A lone tryptophan sits in a loop of this binding site, alongside a set of strands dotted with tyrosines. The site belongs to Cerebellin 11 from Otophysi, possibly just one domain of it, and the binder is a helical miniprotein of 94 residues.

Target: MLQTFHEDPKEPYQLVENGHPMSPLRKSMSKDLTESPNPKVAFTASMSATESTNRGRFSTENKLIFDKVLTNIGNAYDPITGVFTAPVKGVYYFRYSGSAFSSHDMGLSIFKGTTRFVSSYEYNSGERNDQMANGAVMELDVGEEVHMRLWIRSWIFVDRRYNYSTFTVLKIYHVSLLC

Starting binder: DEISEELKAQIRADIELLRENGVDKSSNESASIRLFKARKSLKELEEAGADDDVIAHAKDSVSRLEDPDISKSLAKNPEQARRAVAILEAVLAQ

Co-folded model of the target and the binder:
């Protein structure tokens, strides 16, 4: 099975880095940032580790915190708490991927608030190392929160260099075509 | 506010995974089939005299799949997968 593999994104993020600091009037980032009815929201993060390792197997269900931010347009994900908070009402696409050795169970869920929304589960079949992904489309009101959890007694592999375990959010701009 | 090329590549990979796993599959190989397979695997491991840790993990898998909250959240939905692919393709086309 061919896995899609991204380059190490160590430093790129890029568009923020156009380089020149804006005039310091810091732009008084006028409050439009928080009041705009249709801000762009696009986020991807992974998890950092000093050495590639399996995380788990915990005796309680654990919230996953994707602290290695690759892109965070709109600043709606808090990499300290692991919580995405919808900044405006809209339709959002959430996607995650996880990696685990075939000998390690991996159970992952996306939560909308306290409600388990979708899950994926790879249990020990003796087959091979696996990468799995799942996603959900959610309509969210302002302030609704989304996070991920690792199931009790399961594992997720955290790679030191490659971002195999990720969490991605996109606000969908033109969904009115389908609603 | 352009989506980075890294994110676009990831979106393309997600589209392929959704197509492979959801769009073209008959929908419900489903919580009951997963549970049946997990129970069968546990029985085979017990009959083979597998180590206690291996059996404990297999029992955990059965127990998880017996949980209705878990089972409901594992259900695949081909229509939802097709919609997700369409939405992601529209994002890439911007």
């Amino acid at each position: 099975m061919l896995q899609t593999f991204h380059e190490d994104p160590k430093e790129p993020y890029q568009l923020v880095e156009n380089g020149h600091p804006m005039s310091p009037l810091r732009k008084s980032m006028s409050k439009d940032l928080t009041e705009s009815p249709n801000p762009k929201v696009a986020f991807t993060a992974s998890m950092s580790a000093t050495e590639s390792t399996n995380r788990g197997r915990f005796s309680t269900e654990n919230k996953l915190i994707f602290d290695k931010v690759l892109t965070n347009i709109g600043n709606a994900y808090d990499p300290i708490t692991g919580v995405f908070t919808a900044p405006v009402k809209g339709v959002y696409y959430f996607r995650y991927s996880g990696s685990a050795f075939s000998s390690h169970d991996m159970g992952l869920s996306i939560f909308k608030g306290t409600t388990r929304f979708v899950s994926s589960y790879e249990y020990n079949s003796g087959e091979r190392n696996d990468q799995m992904a799942n996603g959900a489309v959610m309509e969210l009101d302002v302030g609704e929160e989304v996070h991920m959890r690792l199931w009790i007694r399961s594992w997720i592999f955290v790679d030191r260099r490659y971002n195999y375990s990720t969490f991605t959010v996109l606000k969908i701009y033109h969904v009115s075509l389908l609603c | 506010d352009e989506i980075s090329e890294e994110l676009k590549a990831q979106i393309r990979a997600d589209i392929e995974l959704l197509r492979e796993n959801g769009v073209d599959k008959s929908s419900n190989e489903s919580a009951s089939i997963r549970l049946f397979k997990a129970r069968k695997s546990l029985k085979e491991l017990e009959e083979a005299g597998a180590d206690d840790d291996v059996i404990a993990h297999a029992k955990d898998s059965v127990s998880r799949l017996e949980d209705p909250d878990i089972s409901k959240s594992l259900a695949k939905n081909p229509e939802q997968a097709r919609r997700a692919v369409a939405i992601l393709e529209a994002v890439l086309a911007q």

Every structure and every change in binding here is computed, not measured. Each candidate mutates the incumbent, the best binder so far, and is compared with it.

## Candidate 1: N21L

Q: Plainly, is N21L predicted to help or harm binding?

A: It helps, by a large predicted margin. N21, in the binder's first helix, has no steady contact, whereas leucine packs against target N134. The pose shifts, and binder L18, N77 and Q80 reach target Y93, S119 and F117 respectively. Leucine may help seat the whole helix. This becomes the incumbent.

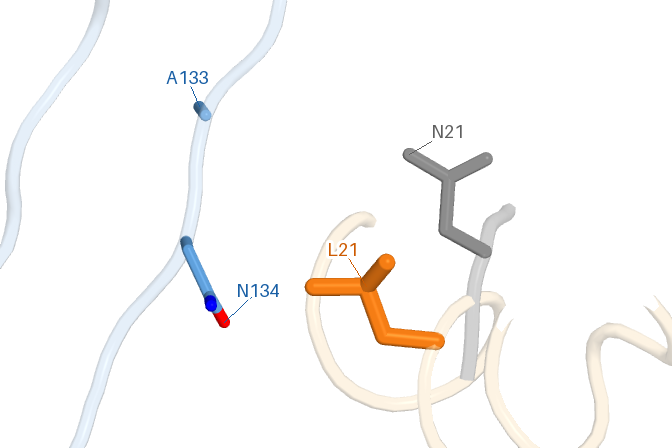
N21L near target A133 and N134, with the old side chain gray, the new one orange and target residues blue. Dashes in these pictures mark polar contacts in a single prediction; the text follows the consensus of the predictions, so the two can differ.

## Candidate 2: L21E/R83E

Q: Does L21E/R83E reduce predicted affinity?

A: No, it stays about level, so the incumbent stands. Glutamate at 21 gives up the packing on target N134 and only grazes A133. In helix 5, position 83 loses its faint touch on target V137 and E139. The mutations could offset each other, but position 21 apparently need not be hydrophobic.

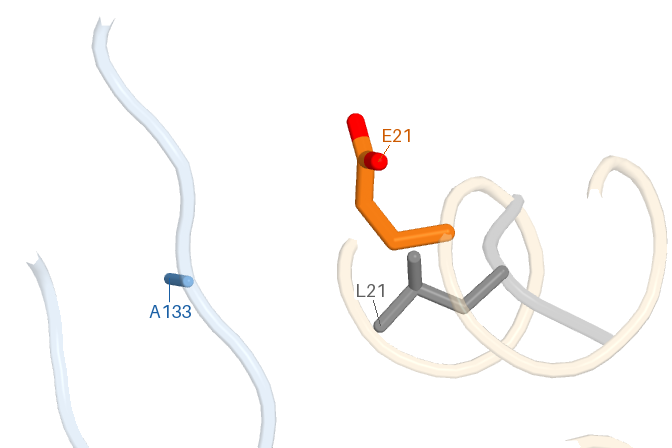
L21E near target A133, with the old binder laid onto the new pose.

## Candidate 3: D14E

Q: True or false: D14E changes predicted binding very little.

A: False; predicted binding deteriorates. Either acid in helix 1 hydrogen-bonds to target Y93 and forms a salt bridge with R95. Nearby binder residues gain packing, while I87 and Q94 lose target I172 and H174. That trade does not clearly explain the drop. The incumbent stays.

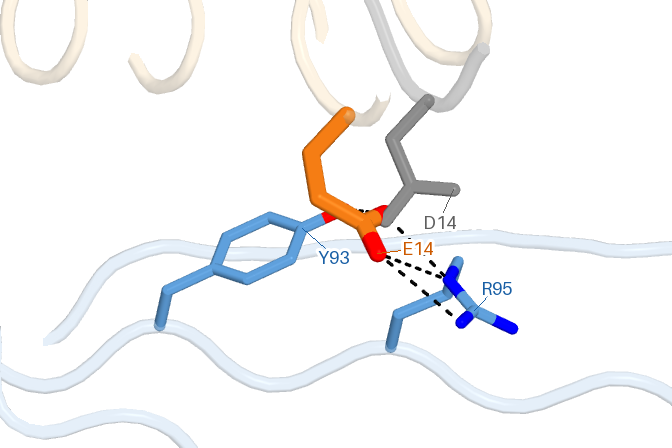
D14E beside target Y93 and R95.

## Candidate 4: D14E/R64K

Q: Could you check whether D14E/R64K is predicted to bind better than the incumbent?

A: Yes, it is the better binder in the model, and both mutations carry forward. Binder E14 still holds target Y93 and R95. In helix 3, lysine keeps arginine's salt bridge to target D105 and its packing on Y121 and W151. It also packs on target R153, where arginine brought like charges close together. Since D14E alone loses ground, the credit seems to belong to R64K, perhaps through reduced repulsion.

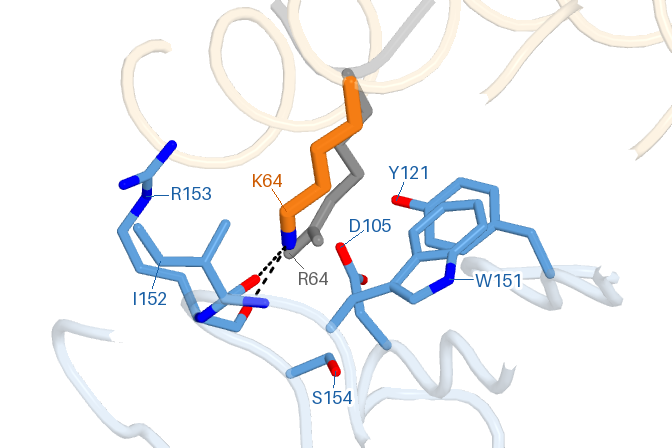
R64K among target D105, Y121, W151 and R153.

## Candidate 5: L65M

Q: Is L65M a predicted upgrade?

A: No, more of a sidegrade, and L65 stays. Methionine in helix 3 keeps leucine's packing on target Y121 and extends to Y123, but binder H57 loses its own contact with Y123. One contact seems simply to replace another.

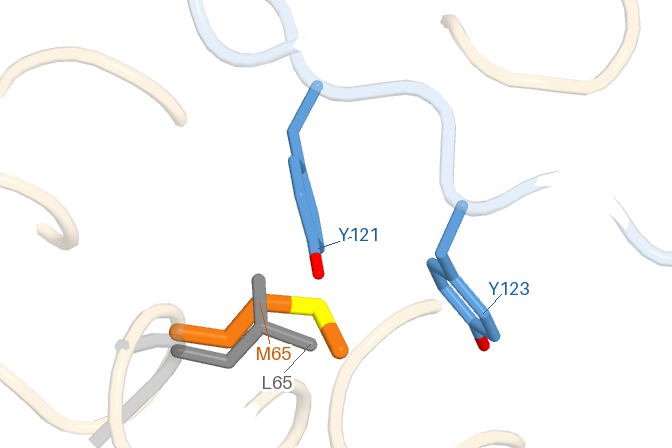
L65M against target Y121 and Y123.

## Candidate 6: K64E/D69A

Q: Should we expect K64E/D69A to help or harm binding?

A: Expect serious harm, with no reliable pose to inspect. Binder K64 pairs with target D105, and D69 in helix 4 pairs with target R116. The mutations would set acid against acid at the first site and remove the charge at the second. Either could be responsible, and neither is kept.

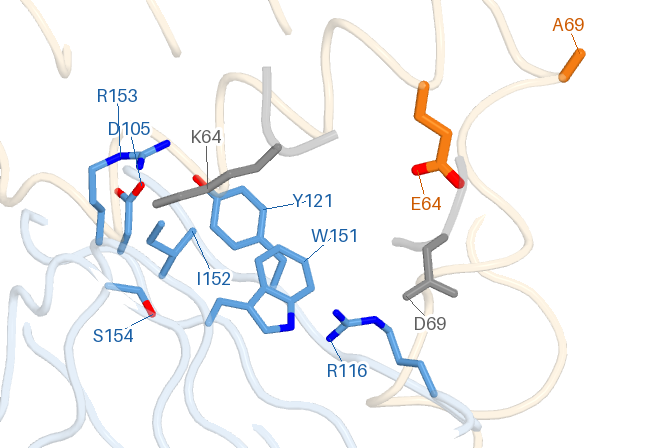
K64E/D69A laid onto the earlier pose, near target D105, R116 and W151.

## Candidate 7: L21N

Q: Does L21N lower predicted affinity?

A: Yes, sharply, so leucine stays. The restored asparagine loses the packing that L21 now makes on target A133. The pose shifts, and binder L17 and L18 leave target R95 and Y93. Leucine and glutamate both favor helices more than asparagine does, which may be why candidate 2 fares better than this one.

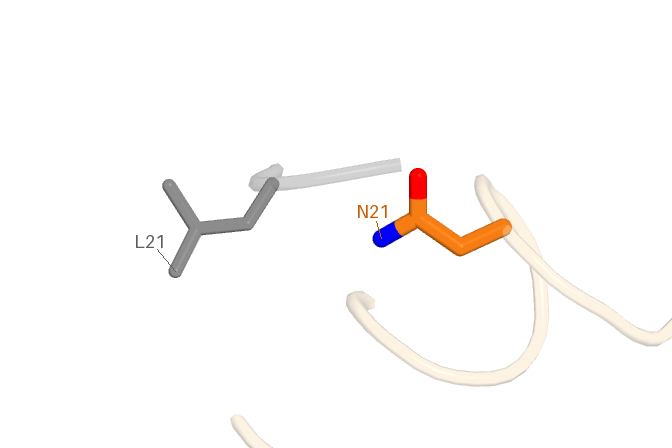
L21N, with the old binder laid onto the new pose and no target residue close enough to draw.

## Candidate 8: D1Y/L74A

Q: True or false: D1Y/L74A leaves predicted binding much the same.

A: False; the prediction is far worse, no dependable pose emerges, and the pair is dropped. Binder D1, at the chain's tip, has no steady contact, while L74 in helix 4 packs on target S119 and S120. Trimming that leucine to a methyl group is the likelier culprit, though it is not tested alone.

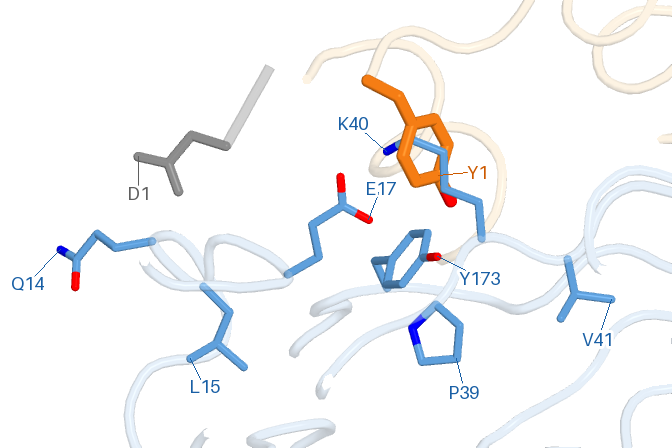
D1Y laid onto the earlier pose, near target residues including P39, K40 and Y173.

## Candidate 9: L88V

Q: Would L88V make a better binder than the incumbent, going by the prediction?

A: No, a far poorer one in the model. Valine in helix 5 still packs on target Y93, as leucine does, but the pose shifts. Binder E14 loses its packing on that tyrosine, and L17 and H57 leave target R95 and Y123. The shorter, beta-branched side chain may hold the helix differently. L88 stays.

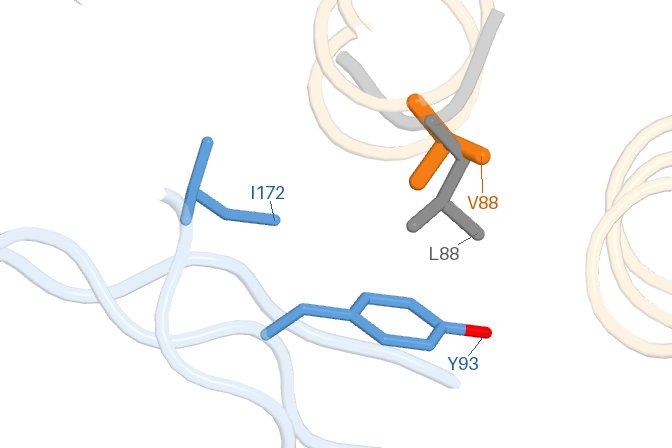
L88V near target Y93 and I172.

## Candidate 10: A84M

Q: Does A84M count as a predicted upgrade?

A: No, a steep downgrade, and it is discarded. Alanine in helix 5 rests on target Y93, and methionine adds G135. However, the pose shifts, breaking binder D69's salt bridge to target R116 and H57's packing on target Y123. The extra bulk probably wedges a close fit apart.

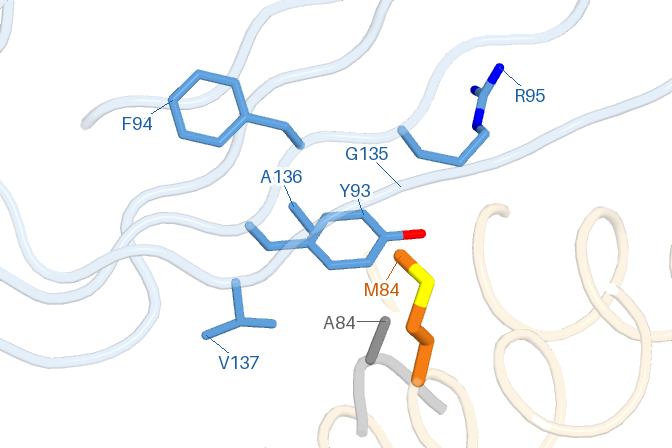
A84M against target Y93, G135 and their neighbors.

## Candidate 11: I70P

Q: In plain terms, is I70P expected to help or harm binding?

A: It harms predicted binding badly and leaves no trustworthy pose. Binder I70 packs against target R116 and W151 from helix 4. Proline offers less reach and lacks a backbone NH, so it may spoil both the packing and the helix. I70 stays.

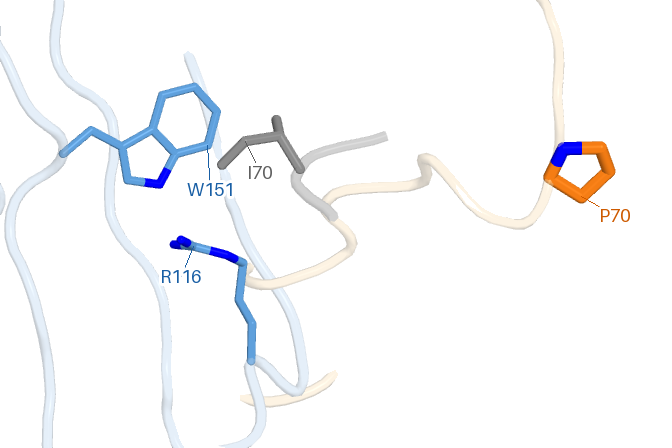
I70P laid onto the earlier pose, beside target R116 and W151.

## Candidate 12: S73A

Q: Does S73A weaken predicted affinity?

A: Yes, it weakens it, so serine stays. Binder S73, in helix 4, packs on target R116 and V118 and hydrogen-bonds to S119, including backbone to backbone. Alanine keeps only the R116 packing. The hydroxyl seems to help hold this stretch against the target strand.

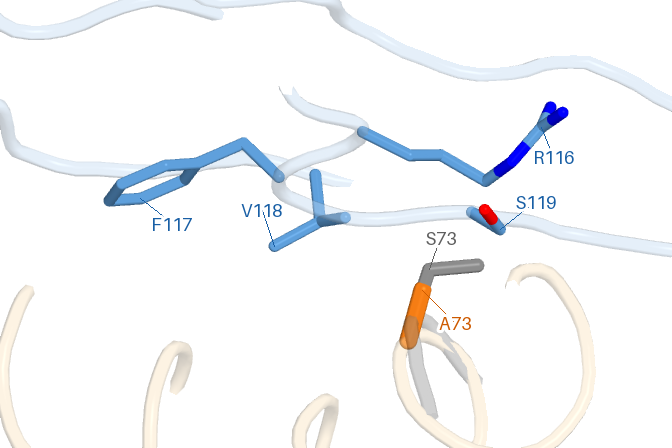
S73A along target R116, F117, V118 and S119.

## Candidate 13: D60E/S61L

Q: True or false: D60E/S61L makes little difference to predicted binding.

A: False; predicted binding falls steeply, and the binder cannot be placed reliably. In helix 3, D60 forms salt bridges with target R57 and R153, while S61 hydrogen-bonds to target Y121 and packs on Y123. Both replacements are larger, and leucine has no hydroxyl. Crowding is plausible, but the blame cannot be divided. Neither is kept.

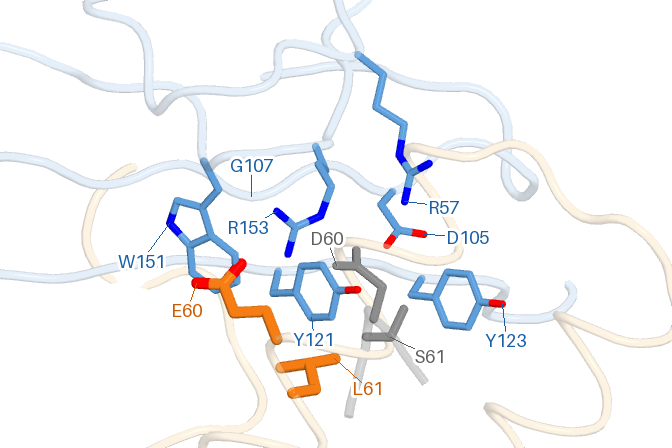
D60E/S61L laid onto the earlier pose, near target R57, Y121, Y123 and R153.

## Candidate 14: R34Q

Q: Can you tell me whether R34Q is expected to outbind the incumbent?

A: Yes, it is the better predicted binder and takes over. Arginine in helix 2 hydrogen-bonds to the backbone of target Y121, which glutamine merely brushes. Elsewhere, binder E14, L18 and L21 gain contacts with target T168, R95 and A133, while N77 and Q80 lose target N134 and F117. Removing the long, charged side chain may let helix 1 settle.

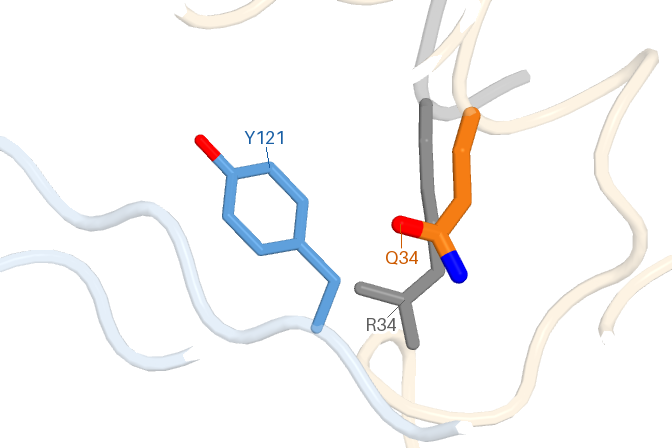
R34Q beside target Y121.

## Candidate 15: E14D/K64R

Q: Is E14D/K64R an upgrade in the model?

A: No, a predicted downgrade, so E14 and K64 stay. Aspartate keeps target Y93 and R95 but loses T168. Arginine keeps the salt bridge to target D105 but no longer packs on Y121 or R153. The pose shifts, and binder L17 and L18 leave target R95. This agrees with candidate 4, without isolating either reversal.

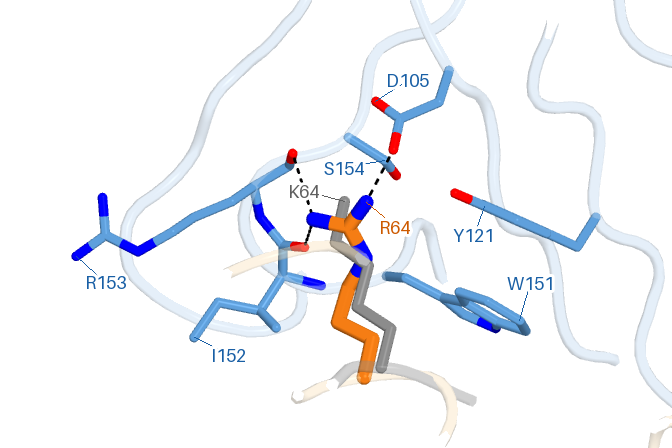
K64R among target D105, Y121, W151 and R153.

## Candidate 16: L88E

Q: Simply put, does L88E help or harm predicted binding?

A: It harms it greatly and is dropped. Glutamate in helix 5 packs on target I172 instead of Y93. As the pose shifts, binder E14 abandons target Y93 and R95 for I172 and Y173. Taken with L88V, this suggests that the spot needs both leucine's shape and its nonpolar surface.

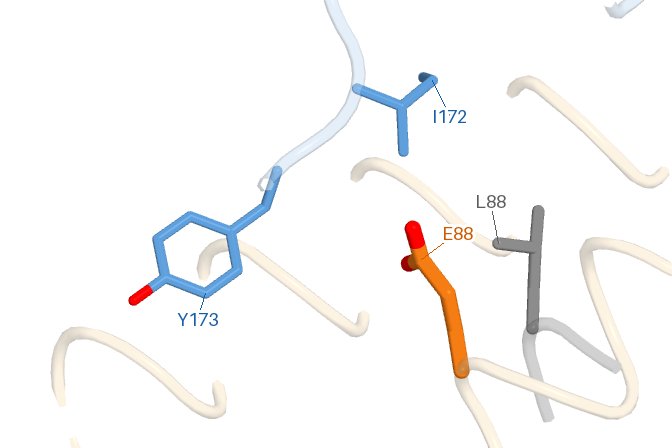
L88E near target I172 and Y173, with the old binder laid onto the new pose.

## What this target wants

The best design overall is candidate 14, carrying D14E/N21L/R34Q/R64K. It is predicted to bind far better than the start, with a confidently modelled interface.

Final binder: DEISEELKAQIRAEIELLRELGVDKSSNESASIQLFKARKSLKELEEAGADDDVIAHAKDSVSKLEDPDISKSLAKNPEQARRAVAILEAVLAQ

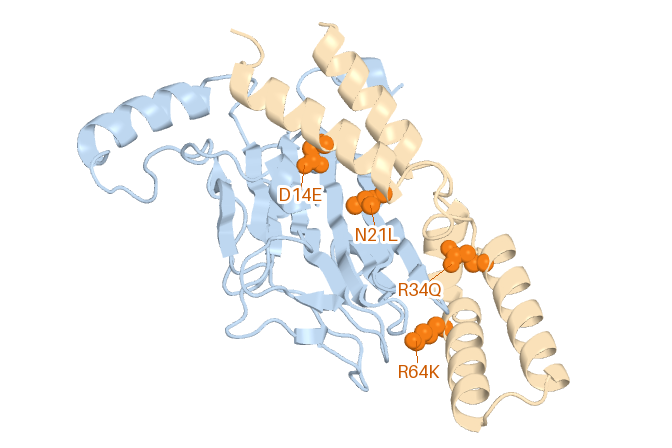
The final complex, with the target pale blue, the binder pale orange and side chains that differ from the start as orange spheres.

Around target Y93, the predictions favor an acid at binder 14 that also pairs with target R95, a small alanine at 84 and leucine at 88. Binder 21, by target A133, does well with leucine and poorly with asparagine. Glutamate at 14 is favored only in company with K64.

Around target Y121 and W151, they favor lysine at binder 64 facing target D105, leucine or methionine at 65, and glutamine over arginine at 34. Along target R116 to S119, they favor isoleucine at binder 70 and serine at 73. Binder D60, S61, D69 and L74 also look worth keeping, though each is changed only as part of a pair.

The predictions warn against bulk at binder 84, valine or glutamate at 88, proline at 70 and losing the hydroxyl at 73. An added local contact is no guarantee of better predicted binding, because it can cost contacts elsewhere.